# Shaping a nanobody against the mundticin KS immunity protein

Our target is the mundticin KS immunity protein from Streptococcus: MVFWGKRRDEALIIIDDLLATLDNNVKINPLRQLLQSYHEELKNSGTSTPYILSRLNVDLSTVLVENAIHPTREQSAKLKELRALQNIRIL

Our starting nanobody, numbered straight along its chain, is: QVQLQESGGGLVQAGGSLRLSCAASGRTDSITNMGWFRQAPGKEREFVAAIRWSRGSTNYADSVKGRFTISRDNAKNTVYLQMNSLKPEDTAVYYCAALVERGGFLEYKYWGQGTQVTVSS

Every structure and binding effect here is predicted by computation, not measured.

## The CDR2 and CDR3 loops

We begin by changing the binder's N to R at position 59, E to I at position 101 and F to N at position 105. On the target, N59 rests against T21, E101 forms a salt bridge with K43, and F105 lies on Q36.

Predicted binding is far weaker, and no reliable complex emerges. Losing the charge pair may matter, but we cannot separate the changes. The starting design remains our template, the best so far.

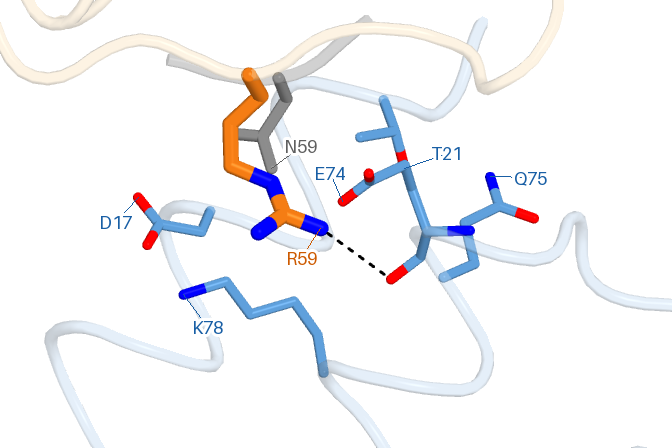
N to R at position 59 near target D17, T21 and E74, with the old side chain gray, the new one orange and target residues blue. Here and below, any dashes link polar atoms that lie close in one sampled model; the description keeps to bonds found in a majority of the models.

Next come R to Y at position 52, S to G at position 57 and L to D at position 99. R52 hydrogen-bonds to the target's I13 backbone and pairs with its D16, S57 grazes its D17, and L99 covers its A20.

Predicted affinity falls sharply, leaving the pose uncertain. Removing a positive charge and adding a negative one plausibly suits this acidic helix poorly.

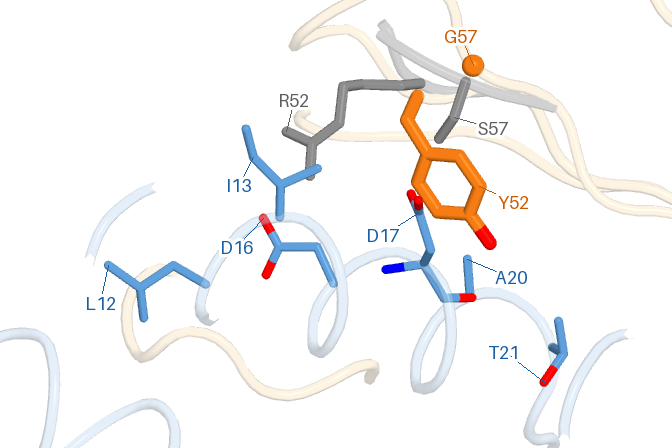
R to Y at position 52 and S to G at position 57, overlaid on the template's pose near target I13, D16 and D17.

Now consider N to S at position 33, G to R at position 103 and G to L at position 104. N33 touches target A20, G103 brushes target E40, and the G104 backbone hydrogen-bonds to target H39.

This variant is predicted to bind worse. S33 hardly reaches A20, R103 finds no lasting partner, and L104 meets E40 without the H39 bond. Those losses may outweigh a new backbone hydrogen bond from binder Y108 to target N24.

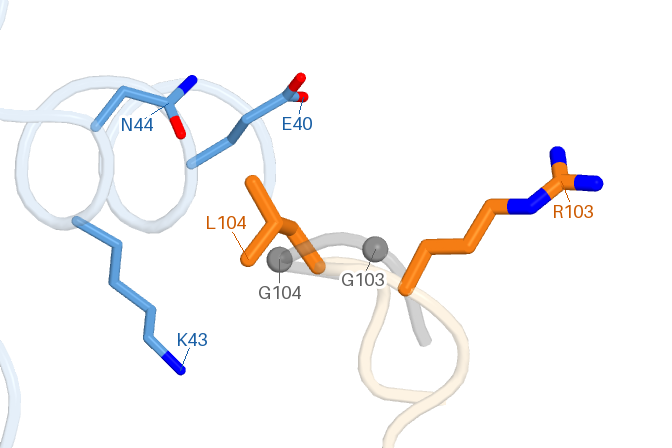
G to R at position 103 and G to L at position 104, beside target E40, K43 and N44.

What about F to Y at position 105, where the ring lies on target Q36? Predicted binding is about the same, so we keep phenylalanine. Tyrosine holds Q36 and also reaches target E40, apparently to little effect.

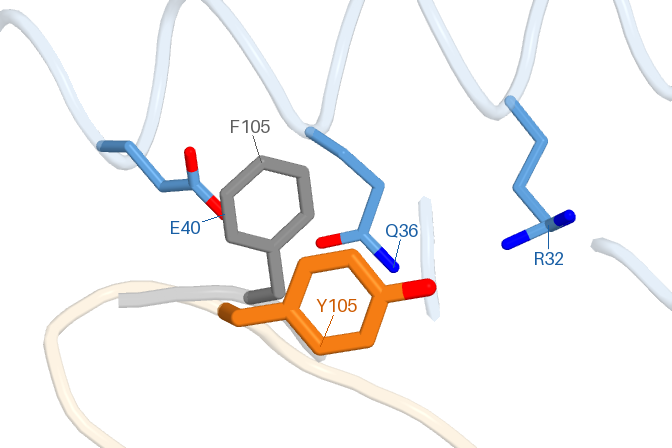
F to Y at position 105, with target R32, Q36 and E40.

We then combine F to Y at position 105 with N to Y at position 59 and G to Y at position 104. The old residues meet target Q36, T21 and H39, respectively.

The set is computed to be unfavorable and gives no dependable pose. Since Y105 alone is neutral, suspicion falls on the other tyrosines.

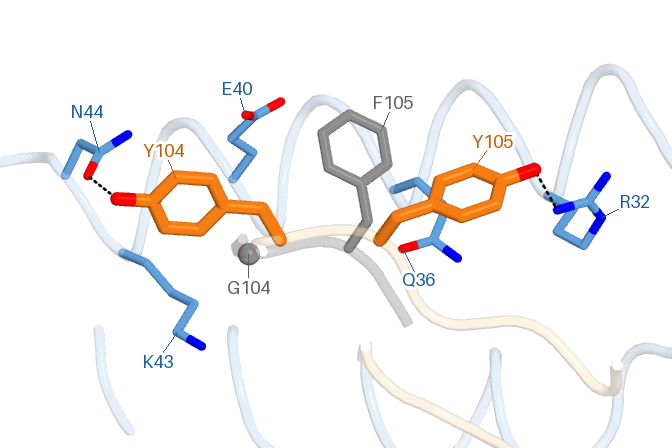
G to Y at position 104 and F to Y at position 105, near target Q36, E40 and K43.

## The patch facing target A20 and T21

This round changes S to F at position 57, N to S at position 59 and Y to F at position 108. S57 skims target D17, N59 touches target T21, and Y108 leans on target A20 and hydrogen-bonds to its backbone.

Predicted affinity falls steeply, and the binder cannot be placed reliably. Phenylalanine lacks the hydroxyl that probably makes that bond, although either accompanying change could contribute.

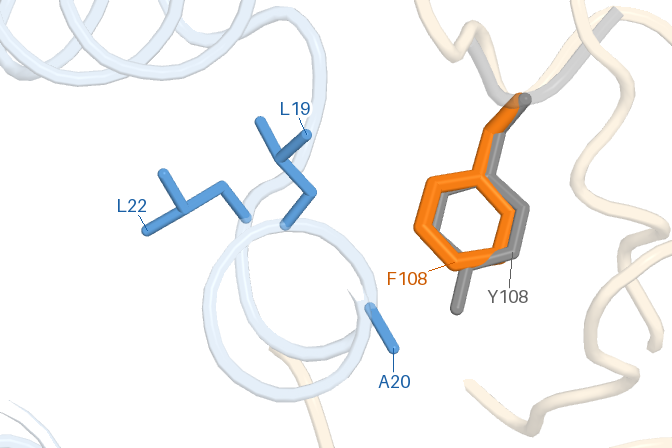
Y to F at position 108, overlaid on the template's pose beside target L19, A20 and L22.

Let's isolate N to Y at position 59, the residue against target T21. Predicted binding is weaker, with no trustworthy pose to inspect. Perhaps this spot suits asparagine's particular size and polar amide, which would fit the losing combinations containing arginine or serine here.

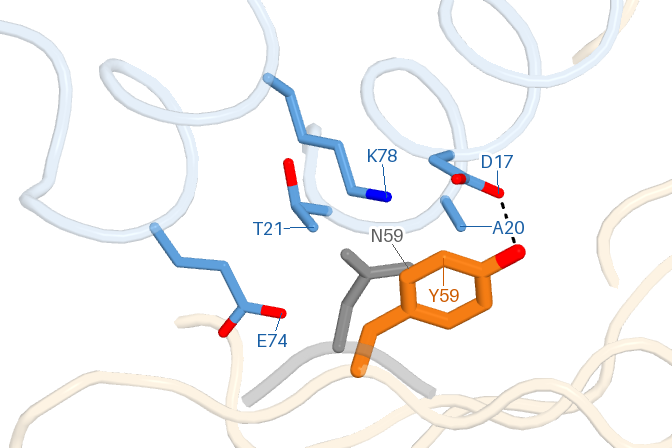
N to Y at position 59, among target T21, E74 and K78.

Nearby we try A to M at position 50, whose methyl group sits against target A20. The change is computed to be strongly unfavorable. No clear pose results, but a long side chain probably cannot fit where the proteins approach so closely.

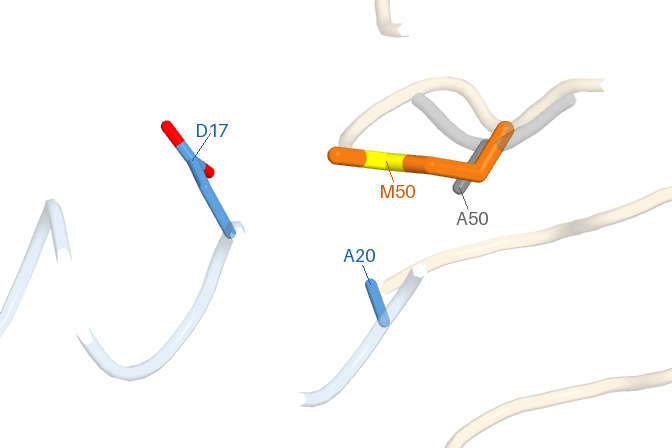
A to M at position 50, facing target D17 and A20.

## CDR3 and neighboring CDR1

Our next change is V to T at position 100, where valine makes no sustained contact with the target. Predicted affinity rises, and this becomes the template. Threonine, similar in shape but more polar, has no steady target partner either, so the contacts don't explain the gain.

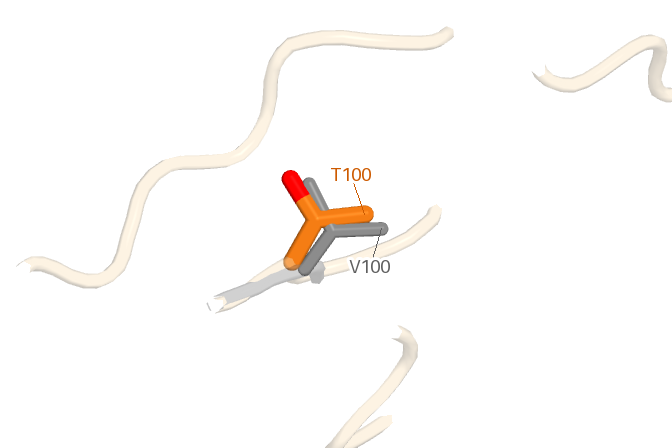
V to T at position 100, with no target residue close enough to draw.

In CDR1 we change N to H at position 33, where asparagine touches target A20. The variant is predicted to bind better, and we carry H33 forward.

Histidine lies against target D16, D17 and A20 and hydrogen-bonds to D17. Its larger polar ring seems to suit this acidic patch, even though binder F37 loses target L22 and binder F47 loses A20.

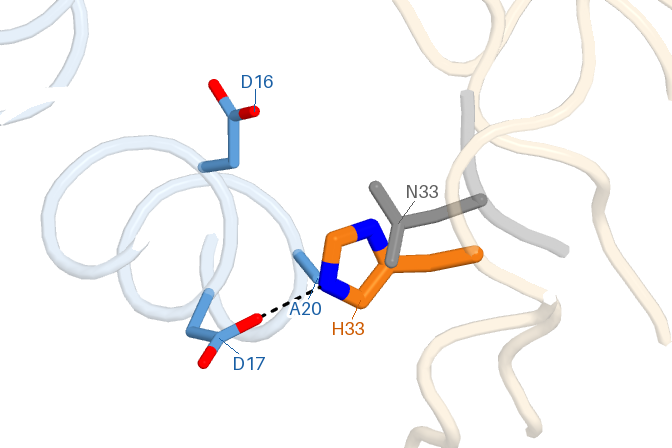
N to H at position 33, against target D16, D17 and A20.

Back at the contact with target Q36, we try F to L at position 105. Predicted affinity holds about level, and the template stays. Leucine still touches Q36, while binder F37 regains target L22. An aromatic ring appears optional here.

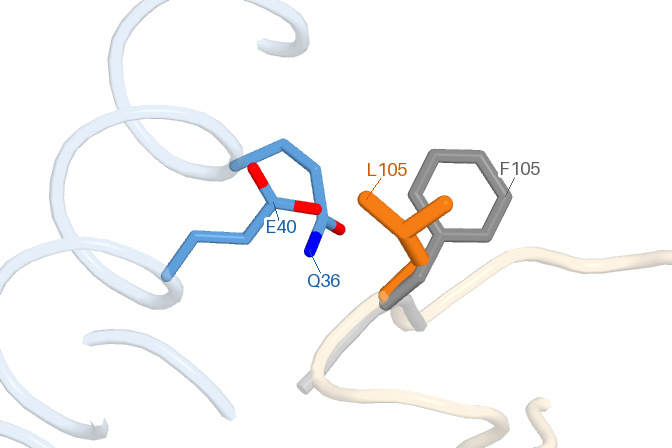
F to L at position 105, beside target Q36 and E40.

Now take S to G at position 57, G to D at position 104 and Y to H at position 108. S57 lightly touches target D17, the G104 backbone bonds to target Q36 and H39, and Y108 holds target A20.

Predicted binding is much weaker, and the pose is unresolved. Aspartate might be repelled by target E40, and histidine might fall short of the A20 backbone, but neither idea is tested alone.

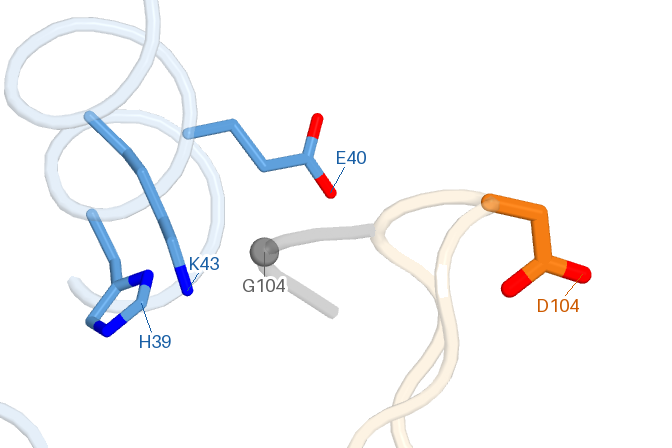
G to D at position 104, overlaid on the template's pose near target H39, E40 and K43.

Within CDR3 we change G to N at position 103, G to S at position 104 and E to T at position 107. Of these, only G104 steadily engages the target, through its backbone bonds to Q36 and H39.

The combination is computed to be favorable, and all three enter the template. S104 now rests on target E40 and K43 and hydrogen-bonds to target N44, while N103 has no stable partner and T107 just brushes Q36. Elsewhere, binder L99 gains target L19 and binder E101 bonds to H39, though binder R52 loses its salt bridge to target D16. A small polar serine plausibly fits well, but the credit belongs to the set.

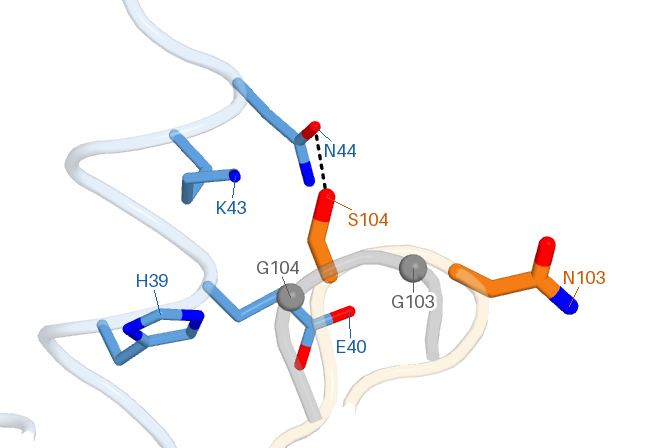
G to N at position 103 and G to S at position 104, with target H39, E40, K43 and N44.

## Along the target helix from I13 to T21

We turn to L to N at position 99, where leucine nestles against target L19 and A20. Predicted affinity falls a long way.

Asparagine keeps no steady hold on the target. The binder also loses hydrogen bonds from H33 to target D17 and from E101 to target H39, along with K65's packing against target E74. A hydrophobic side chain here probably helps seat the wider interface.

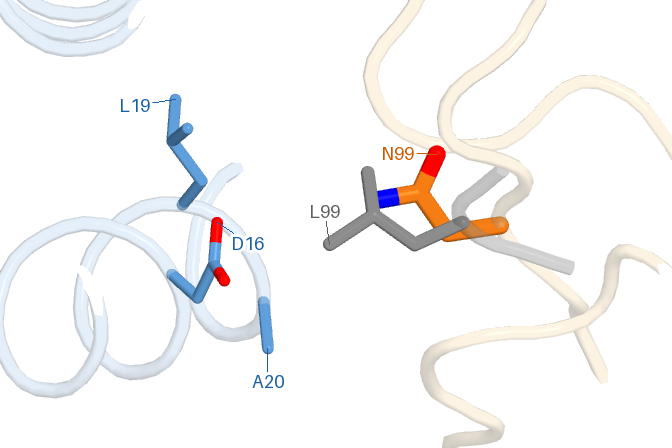
L to N at position 99, near target D16, L19 and A20.

How about R to S at position 55, where arginine only grazes target I13? Predicted binding is essentially unchanged, so the template keeps R55. Serine makes no lasting contact, suggesting that this glancing touch contributes little.

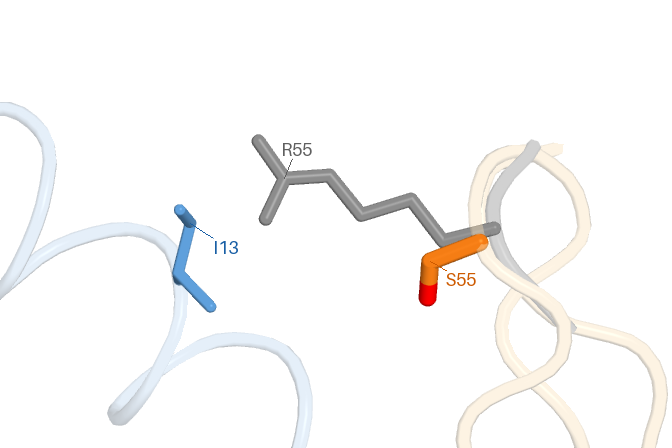
R to S at position 55, beside target I13.

Next we change H to N at position 33, restoring the original residue where histidine spans target D16, D17 and A20. This design is predicted to bind far worse.

Asparagine scarcely reaches A20, the D17 bond disappears, and binder E101 loses its bond to target H39. Binder R52 recovers D16 and binder F47 recovers A20, evidently without compensating. Histidine's reach again appears to matter.

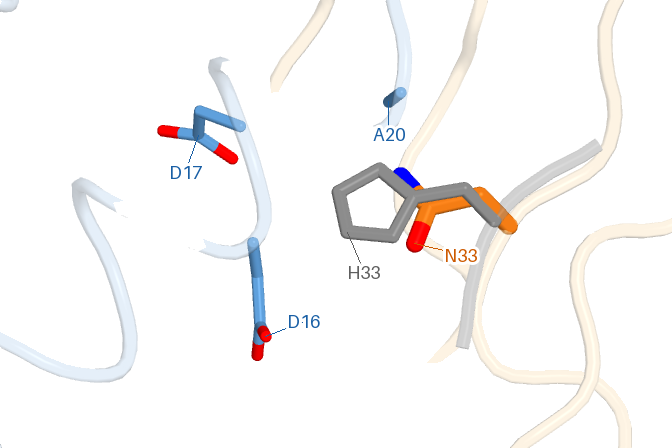
H to N at position 33, with target D16, D17 and A20.

Then we try A to V at position 50, again opposite target A20. Predicted binding is weaker, so alanine stays. Valine still touches A20, but binder L99 loses target L19 and binder S104 loses target K43. As with methionine, extra bulk may wedge the surfaces apart.

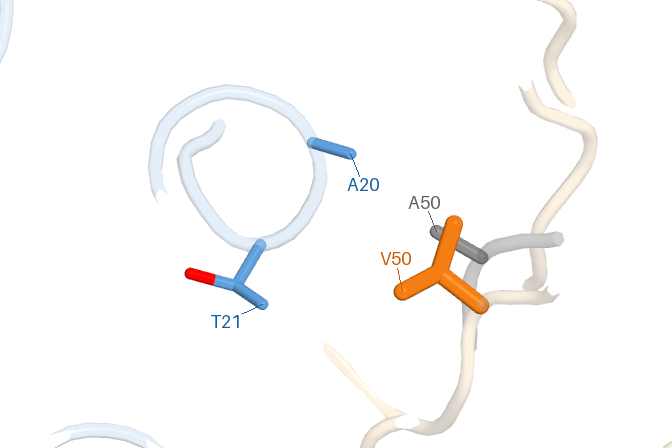
A to V at position 50, facing target A20 and T21.

## The whole interface

The best design carries H33, T100, N103, S104 and T107, and is predicted to bind far better than the start, with a confidently modelled interface: QVQLQESGGGLVQAGGSLRLSCAASGRTDSITHMGWFRQAPGKEREFVAAIRWSRGSTNYADSVKGRFTISRDNAKNTVYLQMNSLKPEDTAVYYCAALTERNSFLTYKYWGQGTQVTVSS

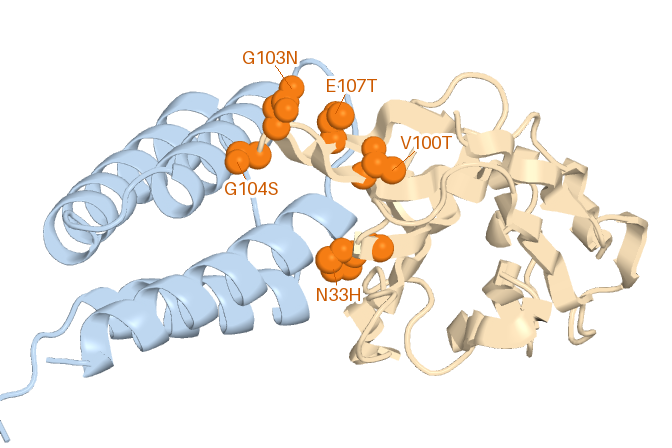
The final complex, with the target pale blue, the binder pale orange and side chains that differ from the start as orange spheres.

So what does this target want? Around its L19 and A20, the predictions favor a close fit from the binder: tiny A50, hydrophobic L99, and Y108 with its hydroxyl. Toward the target's acidic D16 and D17, they favor a hydrogen-bonding histidine at position 33 and probably a positive R52, which ends up paired with D17. Binder N59 suits target T21 and E74, and the framework's R45, D62 and K65 supply salt bridges to target D23, R73 and E74, respectively.

Along the target helix from Q36 to N44, the favored binder pairs acidic E101 with target K43, sets L106 against target H39, and has a small polar residue at position 104. Positions 55 and 105 tolerate the single changes tried.

The predictions argue against bulk at binder position 50, asparagine at 33 or 99, and tyrosine at 59. Less certainly, because those changes come in groups, they also discourage large or acidic residues at 104 and replacing R52, E101 or Y108.